**Reading a Nanobody Interface on TraB, One Candidate at a Time**

The target is TraB, a conjugal transfer protein from Streptomyces albidoflavus; the chain used here may be only one domain of it. The binder is a nanobody, a single antibody domain that usually grips its target through three loops, CDR1 to CDR3. Residues are counted straight along each chain, not by an antibody numbering scheme.

Target sequence: MSTDYSSVQRKLRILAKDMDNAAEDLAMMRRRMKADAGYALVTVDDLADANVSDSYVYLTGEVANQLGAAVTRVRDAQSAAEGGASAARAAGRVHRRKYGELHEIRTARTGSRGKTPKPGFFEE

Starting binder sequence: QVQLQESGGGLVQAGGSLRLSCAASGTTISTDIMGWYRQAPGKQREWVAGIWSSGFTNYADFVKGRFTISRDNAKNTVFLQMNSLKPEDTAVYYCNRYNFRRNGGRGPWGKGTQVTVSS

This is the structural model for those sequences.
């Protein structure tokens, strides 16, 4: 079942779409985290100018620093999801190139059609 | 002691460009968050742009893609490329450093560099 031609083609298309959707979600997350990193950094500056306790300024600064680092990690994950989509599509093209003609011949023989197979199905 | 020296300011006509530099001495800044700020006469100092050690950059909304912050770790220097300058950009520009691994908070301010944009 999962190894037949149509099942493999479907699974690769679904994987590619799932990776595209993940990349879009990660892009949105990256934009929100970027905004938060900026607000945190401005907050550090405001707290320092107001002579707030050094330990609170430090903790807020660590939040700002970790948010900026996390933005980079989310960007890397987005790139990986985009690569996954590309790889799934490439795998689908290879699979279709290797097995697609045989599949057309098999469906033509077992189907509800009344026509002979197209020219080229039986060529070497 | 950490010292920051801003340079590259000057008088430029609207639409022109300037590149500001912030040279650091007394420590390396490669692991710090670096920022550019500005203060116009009669206004409070405001954040312009920041660059994290990871290479992440962020900008105030008023920049609108006109400025680019960058860092050269080999020169221990941060830059602000300012394009499409407007009279509203006239201010003293400062850089600052945030060392969040010890006593949290902002490092000392430099003397700044004057940017004047004429109409």
């Amino acid at each position: 079942m999962s190894t037949d031609y149509s099942s493999v083609q479907r699974k690769l298309r679904i994987l590619a779409k799932d990776m595209d959707n993940a990349a879009e979600d990660l892009a949105m997350m990256r934009r929100r985290m970027k905004a938060d990193a900026g607000y945190a950094l401005v907050t550090v500056d405001d707290l320092a100018d107001a002579n707030v306790s050094d330990s609170y300024v430090y903790l807020t600064g660590e939040v700002a620093n970790q948010l900026g680092a996390a933005v980079t990690r989310v960007r890397d994950a987005q790139s990986a999801a985009e690569g996954g989509a590309s790889a799934a599509r490439a795998a689908g093209r290879v699979h279709r190139r290797k097995y697609g003609e045989l599949h057309e011949i098999r469906t033509a023989r077992t189907g509800s059609r009344g026509k002979t197979p197209k020219p080229g199905f039986f060529e070497e | 002691q950490v010292q920051l020296q801003e340079s590259g300011g000057g008088l430029v006509q609207a639409g022109g460009s300037l590149r500001l530099s912030c040279a650091a001495s007394g420590t390396t800044i490669s692991t710090d968050i670096m920022g550019w700020y500005r203060q116009a006469p009669g206004k409070q100092r405001e954040w312009v742009a920041g660059i994290w050690s990871s290479g992440f950059t962020n900008y105030a909304d008023f920049v609108k893609g006109r400025f680019t912050i960058s860092r050269d770790n080999a020169k221990n220097t941060v830059f602000l490329q300012m394009n499409s300058l407007k009279p509203e950009d006239t201010a003293v520009y400062y850089c600052n450093r945030y060392n969040f691994r010890r006593n949290g908070g902002r490092g000392p301010w430099g003397k700044g560099t004057q940017v004047t944009v004429s109409s």

Structures and outcomes alike are computed, not measured: each effect comes from comparing how a structure prediction model scores the interfaces. Whether any of these proteins really binds is unknown.

In the starting model, the binder sits on a mostly helical face of the target. In CDR2, binder W52 packs against target A37, L41, N65 and G68 and hydrogen-bonds to the backbone of A64. Nearby, binder F56 covers K34, A37, G68 and V71, N58 hydrogen-bonds to the backbone of K34, and S54 hydrogen-bonds to T72. CDR1 offers I33, against target L41 and N65. In CDR3, binder Y98 and F100 both pack on target V44, while R106 forms salt bridges with the acids D45 and D49. Framework residues Y37 and W47 touch D45 and V42. This design is the first incumbent; a candidate replaces it only if predicted to bind better.

1. With Y98T and R106Q, both in CDR3, is binding to the target tightened or loosened? Result: Loosened, by the look of it; the prediction is worse and the incumbent stays. Binder Y98 packs on target L41, V44 and D45 and hydrogen-bonds to D45, while R106 bridges D45 and D49. The model settles on no reliable pose for the candidate, so its new contacts cannot be read. A likely factor is that glutamine has no charge with which to answer the two acids.

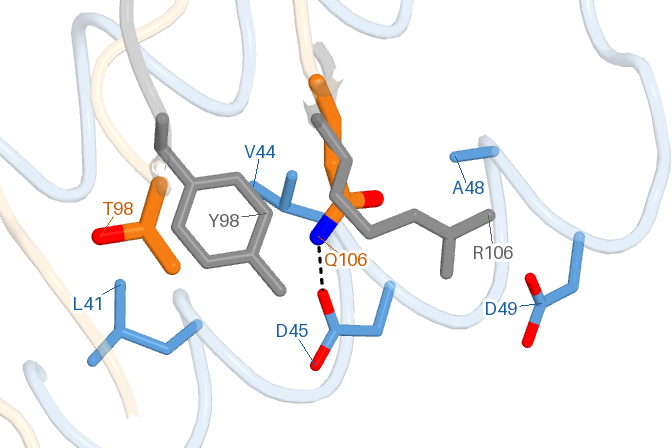
Y98T and R106Q near target L41, V44, D45, A48 and D49, with the old side chains gray, the new ones orange and the target's residues blue. Dashes in these pictures mark polar contacts in a single prediction; a bond that most other predictions lack is treated as absent in the text.

2. Does the I33L, R101S, R106L variant enhance binding of the binder to the target? Result: No, it is predicted to reduce binding, so the incumbent is unchanged. In the incumbent, CDR1 residue I33 packs on target L41 and N65, CDR3 residue R101 only brushes Y58, E62 and N65, and R106 holds its two salt bridges. The candidate's placement is too uncertain to show what replaces them. Leucine at 106 is uncharged, which may cost the binder its attraction to D45 and D49, but three substitutions came together and none can be blamed alone.

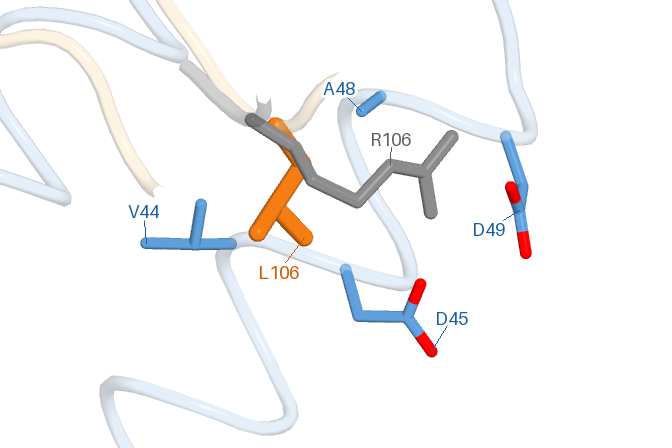
R106L near target V44, D45, A48 and D49.

3. Hypothetically, would F100Y and R106S, two CDR3 substitutions, make this binder worse at binding the target or better? Result: Worse, according to the prediction, and the incumbent holds. Binder F100 packs on target V44, G61 and N65, and its backbone hydrogen-bonds to Y58; R106 supplies the salt bridges. No trustworthy pose emerges for the pair. Tyrosine keeps the aromatic ring of phenylalanine, whereas serine is short and neutral, so the lost charge at 106 is the more obvious suspect, though the pair does not prove it.

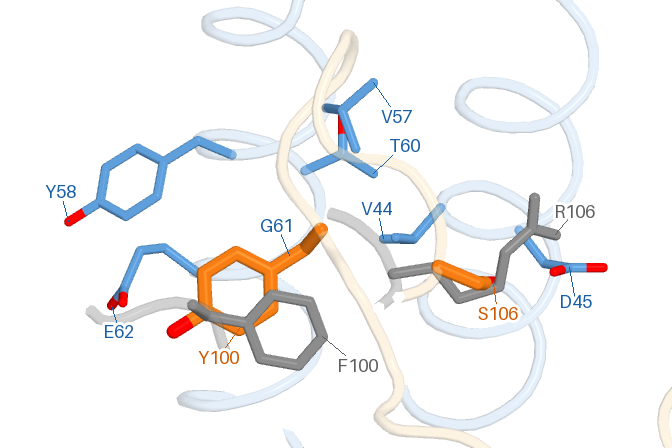
F100Y and R106S, laid onto the earlier design's pose, near target V44, D45, V57, Y58, T60, G61 and E62.

4. With R102K and G104I, is binding to the target tightened or loosened? Result: Seemingly neither; the predicted change is negligible, and the incumbent is kept. Both residues are in CDR3, yet binder R102 has no steady contact with the target, before or after. G104 merely grazes target V57 and Y58, and isoleucine in its place makes no lasting contact. The simplest inference is that neither side chain contributes much here, so swapping them leaves little to gain or lose.

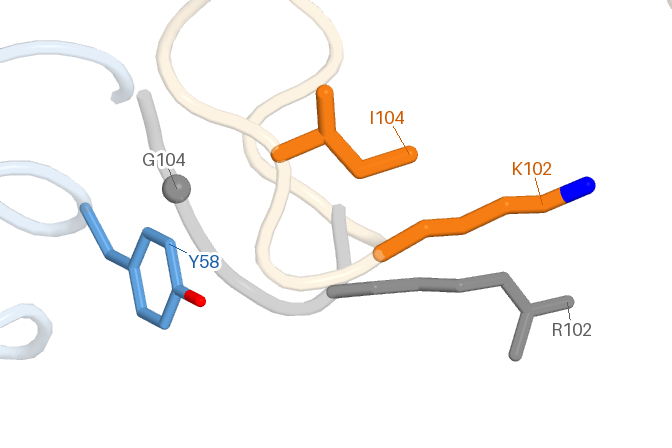
G104I and R102K near target Y58, with the old binder laid onto the new pose.

5. Does the G104A, G105E variant enhance binding of the binder to the target? Result: No, binding is predicted to be essentially unaltered, and the incumbent remains. In CDR3, binder G104 goes from grazing target V57 and Y58 to packing on them as alanine, which adds a small nonpolar group. G105, which had touched V57 lightly, becomes a glutamate without steady contact. Elsewhere, binder Y98 no longer packs on target L41. The small gain and the loss may offset each other, but the contacts do not settle it.

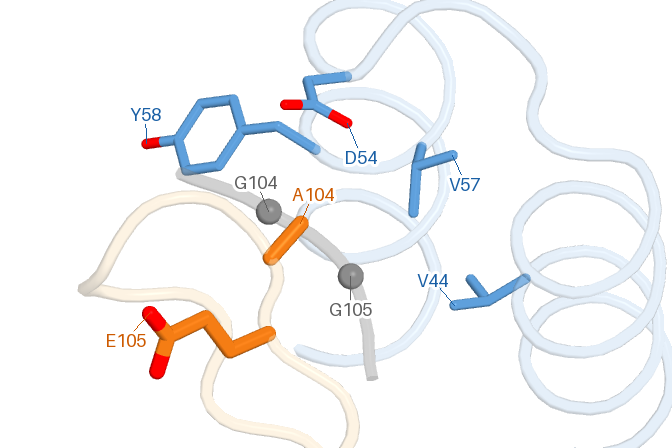
G104A and G105E near target V44, D54, V57 and Y58.

6. Hypothetically, would Y98Q and R106V make this binder worse at binding the target or better? Result: Worse, as predicted, so the incumbent stays in place. The same two CDR3 positions are involved as in the first candidate: binder Y98, against target L41, V44 and D45, and R106, bridging D45 and D49. Again the modelled pose is unreliable. Valine cannot form a salt bridge, which is a plausible cost beside two acids; the effect of glutamine at 98 cannot be separated from it.

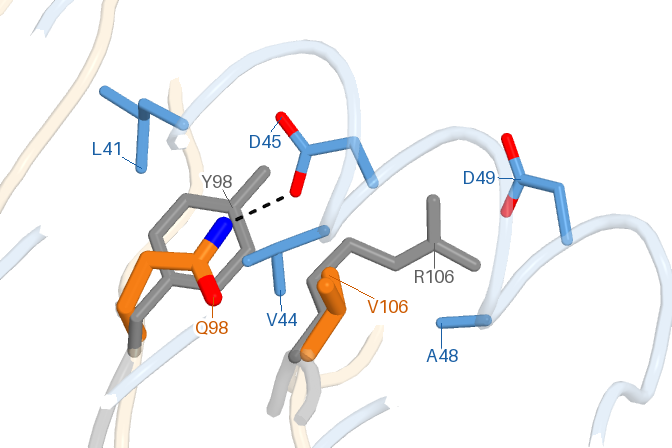
Y98Q and R106V near target L41, V44, D45, A48 and D49.

7. With N58Y in CDR2 and R106W in CDR3, is binding to the target tightened or loosened? Result: Loosened, by the look of it; the prediction falls and the incumbent is retained. Binder N58 packs on target K34 and hydrogen-bonds to its backbone, while R106 carries the salt bridges to D45 and D49. The candidate has no dependable pose. Both replacements are far bulkier or uncharged, and the loss of positive charge at 106 is one reasonable explanation among others.

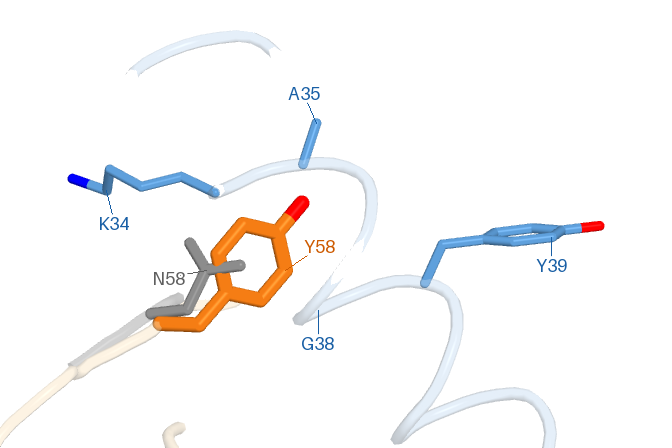
N58Y near target K34, A35, G38 and Y39.

8. Does the F56D, N58W variant enhance binding of the binder to the target? Result: No, it is predicted to reduce binding, and the incumbent is not displaced. Both substitutions are in CDR2. Binder F56 lays an aromatic ring over target K34, A37, G68 and V71; N58 sits beside it on K34. The model cannot place the candidate with confidence. Aspartate is small and charged, so it probably cannot replace the broad nonpolar surface of phenylalanine, though tryptophan at 58 may share the blame.

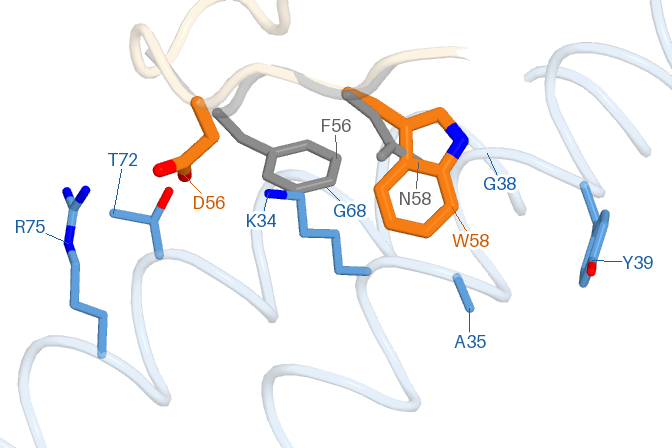
F56D and N58W, laid onto the earlier design's pose, near target K34, A35, G38, Y39, G68, T72 and R75.

9. Hypothetically, would N58D and R106A make this binder worse at binding the target or better? Result: Worse, on the prediction, and the incumbent survives. An acid at binder position 58 might seem a good partner for the positive charge of target K34, which N58 already touches. But alanine at 106 also removes the arginine that bridges target D45 and D49, and the resulting pose is not reliable. That lost charge may outweigh any benefit at 58; the pair leaves the question open.

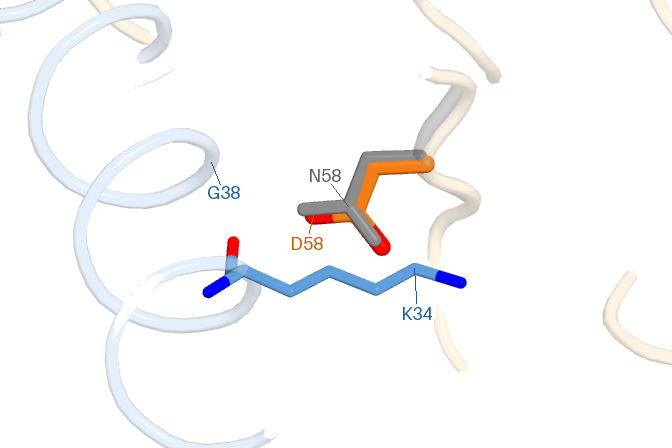
N58D, laid onto the earlier design's pose, near target K34 and G38.

10. With N58V in CDR2 and Y98V in CDR3, is binding to the target tightened or loosened? Result: Tightened, by the look of it; the prediction is plainly better, and both substitutions are carried into the new incumbent. Binder V58 gives up the hydrogen bond to K34 but packs on target K34, G38 and L41. V98 loses the hydrogen bond to D45 yet keeps L41 and V44. Binder I33 and W52 now also pack on target A64, although R106 loses its bridge to D49. Small nonpolar side chains probably suit this largely nonpolar surface, but the pair shares the credit.

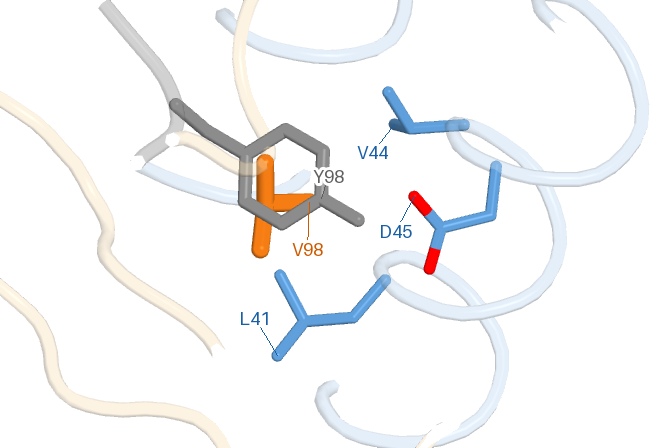
Y98V near target L41, V44 and D45.

11. Does the T57S, N99G, F100N variant enhance binding of the binder to the target? Result: Yes, it is predicted to enhance binding, and all three substitutions join the incumbent. CDR2 residue 57 brushes target K34 before and after. In CDR3, G99 still makes only light contacts. The clearest change is at binder position 100: phenylalanine had packed on target A48, D54, V57 and Y58, while asparagine hydrogen-bonds to D54, side chain and backbone, and packs on V57. A polar side chain may suit this acid-bearing loop better, but no single substitution is isolated.

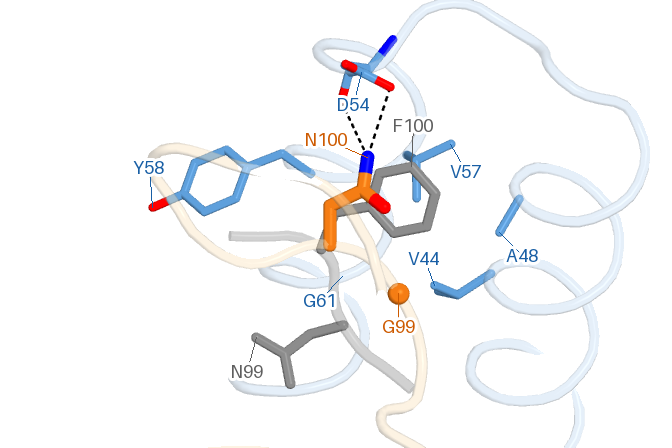
F100N and N99G near target V44, A48, D54, V57, Y58 and G61.

12. Hypothetically, would I33L in CDR1 and S54D in CDR2 make this binder worse at binding the target or better? Result: Better, by prediction, and both are carried forward in a new incumbent. Binder L33 packs on target L41, where I33 had packed on A64 and N65. D54 hydrogen-bonds to target T72, which S54 had only brushed. In CDR3, the backbone of binder G99 now hydrogen-bonds to target D45, and R101 to the backbones of A48 and V52, while N100 loses its contacts with D54 and V57. The added polar contacts plausibly explain the gain, with credit shared.

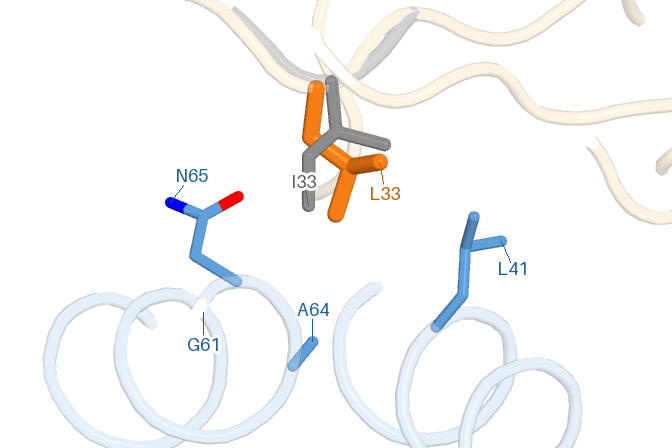
I33L near target L41, G61, A64 and N65.

13. With F56N, V58L and V98K, is binding to the target tightened or loosened? Result: Loosened, and by a wide margin, according to the prediction; the incumbent stays. In CDR2, binder F56 had packed on target K34, A37, G68 and V71, but N56 only skims G68, T72 and R75. L58 keeps K34 and G38 and adds L41. In CDR3, K98 gains a salt bridge with target D45 but gives up V44. The likeliest cost is the lost aromatic surface at 56, which the new bridge does not appear to repay.

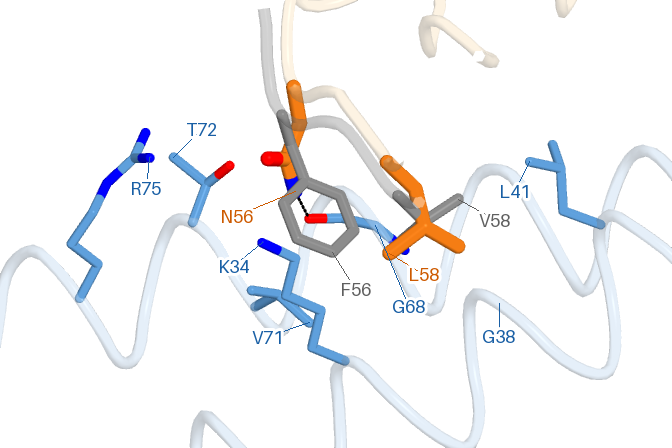
F56N and V58L near target K34, G38, L41, G68, V71, T72 and R75.

14. Does the V98I, G99L, R106M variant enhance binding of the binder to the target? Result: No, it is predicted to reduce binding, and the incumbent is kept. All three substitutions are in CDR3. Binder I98 holds target L41 and V44 as valine did, M106 picks up V44, and L99 packs on Y58, G61, E62 and N65. Yet the binder shifts, and hydrogen bonds disappear: G99's backbone and Y37 to target D45, and R101 to the backbones of A48 and V52. The added nonpolar contact seems not to make up for those polar losses.

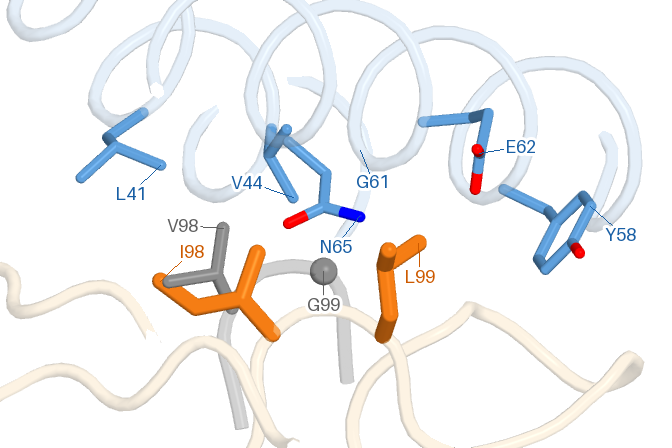
G99L and V98I near target L41, V44, Y58, G61, E62 and N65, with the old binder laid onto the new pose.

15. Hypothetically, would D54L in CDR2 and R106E in CDR3 make this binder worse at binding the target or better? Result: Worse, and the predicted drop is large; the incumbent stands. Binder D54 hydrogen-bonds to target T72, while R106 has no steady target contact in this incumbent. The candidate's pose is not dependable, so the new contacts stay unknown. Leucine's side chain cannot hydrogen-bond, which may explain part of the fall, but reversing the charge at 106 could matter too.

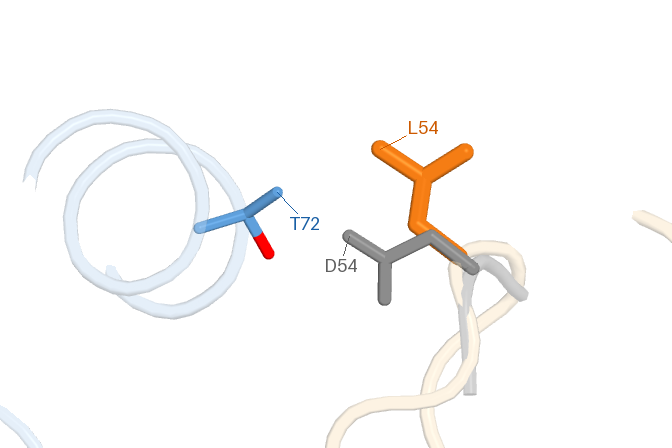
D54L, laid onto the earlier design's pose, near target T72.

16. With G50Y in CDR2 and R101M in CDR3, is binding to the target tightened or loosened? Result: Loosened, by the look of it; the prediction is worse, and the incumbent remains. Binder Y50 gains packing on target L41, V42 and D45 and a hydrogen bond to D45, and R106 regains bridges to D45 and D49. But M101 packs only on Y58, where R101 had hydrogen-bonded to the backbones of A48 and V52 and bridged D54. Methionine's lack of charge may be costly here, though the bulk added at 50 is not ruled out.

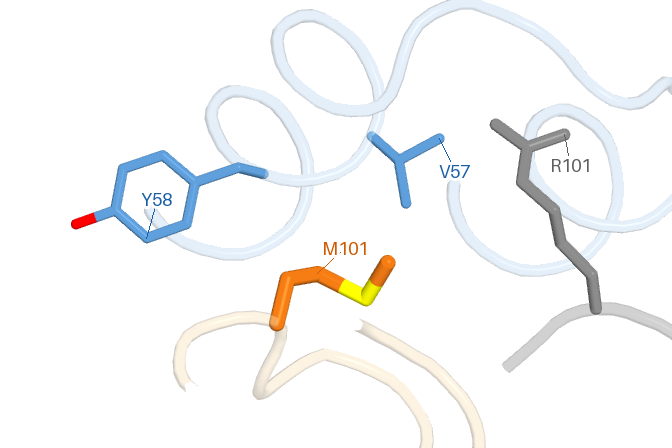
R101M near target V57 and Y58, with the old binder laid onto the new pose.

17. Does the G99W, R101I variant enhance binding of the binder to the target? Result: No, binding is predicted to be about the same, so the incumbent does not change. In CDR3, I101 loses every steady contact that binder R101 made with target A48, V52 and D54, and the backbone hydrogen bond from position 99 to D45 goes as well. In a shifted pose, W99 packs on G61, E62 and N65, and R106 bridges D45. The large aromatic side chain may compensate for what is lost at 101.

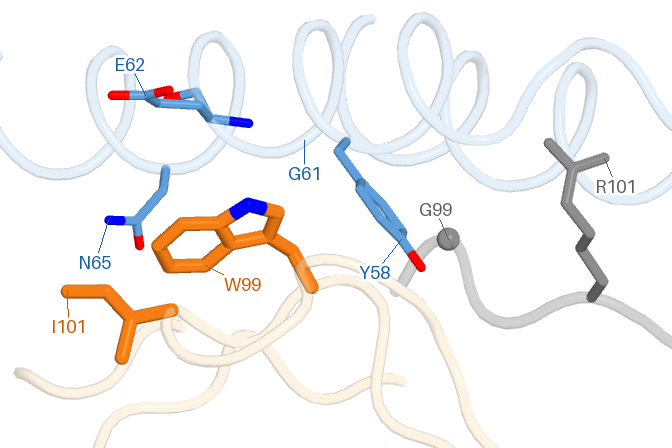
G99W and R101I near target Y58, G61, E62 and N65, with the old binder laid onto the new pose.

18. Hypothetically, would L33I in CDR1 and N103R in CDR3 make this binder worse at binding the target or better? Result: Worse, the prediction says, and the incumbent is unchanged. Binder I33 returns to target A64 and N65 and leaves L41, while R103 barely meets D54. R106 recovers its bridges to D45 and D49, but G99's backbone loses its hydrogen bond to D45, and R101 loses the backbones of A48 and V52. Those lost hydrogen bonds may outweigh the recovered charge pairing; which substitution causes the shift is unclear.

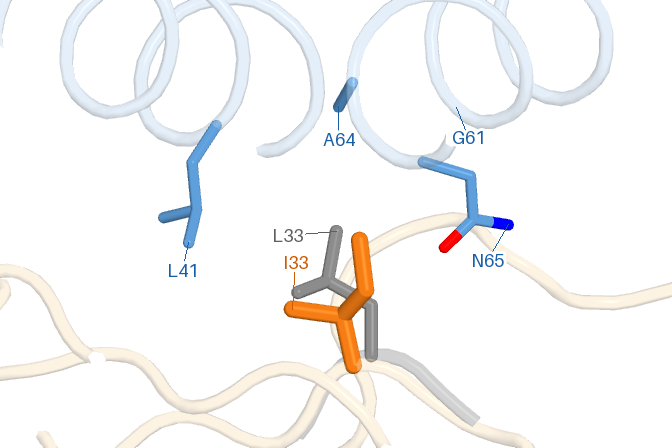
L33I near target L41, G61, A64 and N65.

The last incumbent is therefore the overall best. It differs from the start by I33L, S54D, T57S, N58V, Y98V, N99G and F100N, and is predicted to bind far better, with moderate confidence in the modelled interface.

Final binder sequence: QVQLQESGGGLVQAGGSLRLSCAASGTTISTDLMGWYRQAPGKQREWVAGIWSDGFSVYADFVKGRFTISRDNAKNTVFLQMNSLKPEDTAVYYCNRVGNRRNGGRGPWGKGTQVTVSS

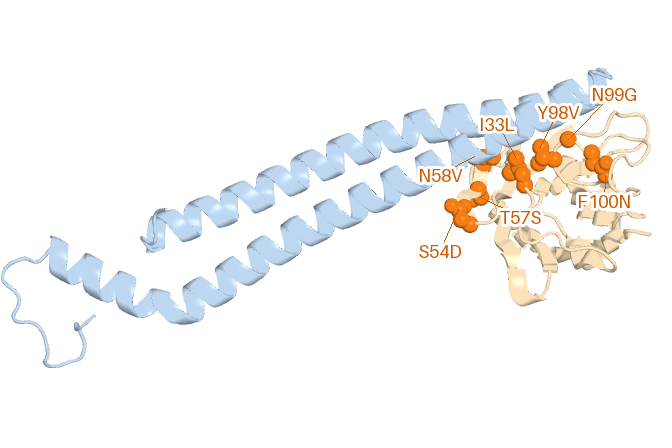
The whole final complex, target pale blue and binder pale orange, with the side chains that differ from the start as orange spheres.

What does this target want from a binder? The predictions favor a nonpolar core ringed by a few well-placed polar contacts. Every candidate combined substitutions, so each lesson below is a tendency, not proof.

In CDR2, position 56 favors a large aromatic: phenylalanine covers target K34, A37, G68 and V71, and both candidates that put a small polar or acidic residue there fared worse. Position 58 favors valine; tyrosine, tryptophan, aspartate and leucine all appeared in losing combinations. Position 54 favors a side chain that can hydrogen-bond to target T72, as aspartate does. W52 spans much of the same surface and was never varied, so its importance is inferred from contacts alone.

In CDR1, leucine at 33 belongs to the best design, although it also appeared in one losing combination. In CDR3, valine at 98 suits target L41 and V44, and glycine at 99 lets the backbone reach D45, though tryptophan was tolerated there alongside R101I. Arginine at 101 is favored for its contacts with A48, V52 and D54, but that same neutral pair shows its loss can be offset. Asparagine at 100 arrived with a gain, yet its contacts did not last.

Position 106 calls for caution. Every candidate that replaced its arginine was predicted to be worse, always alongside other substitutions, even though the final model shows it making no steady contact. Keeping a positive charge near target D45 and D49 is the safer choice. Positions 102, 104 and 105 look permissive and offer little to gain. Above all, the predictions advise against trading the aromatic at 56 for a small polar group, or counting on one new contact to repay several lost ones.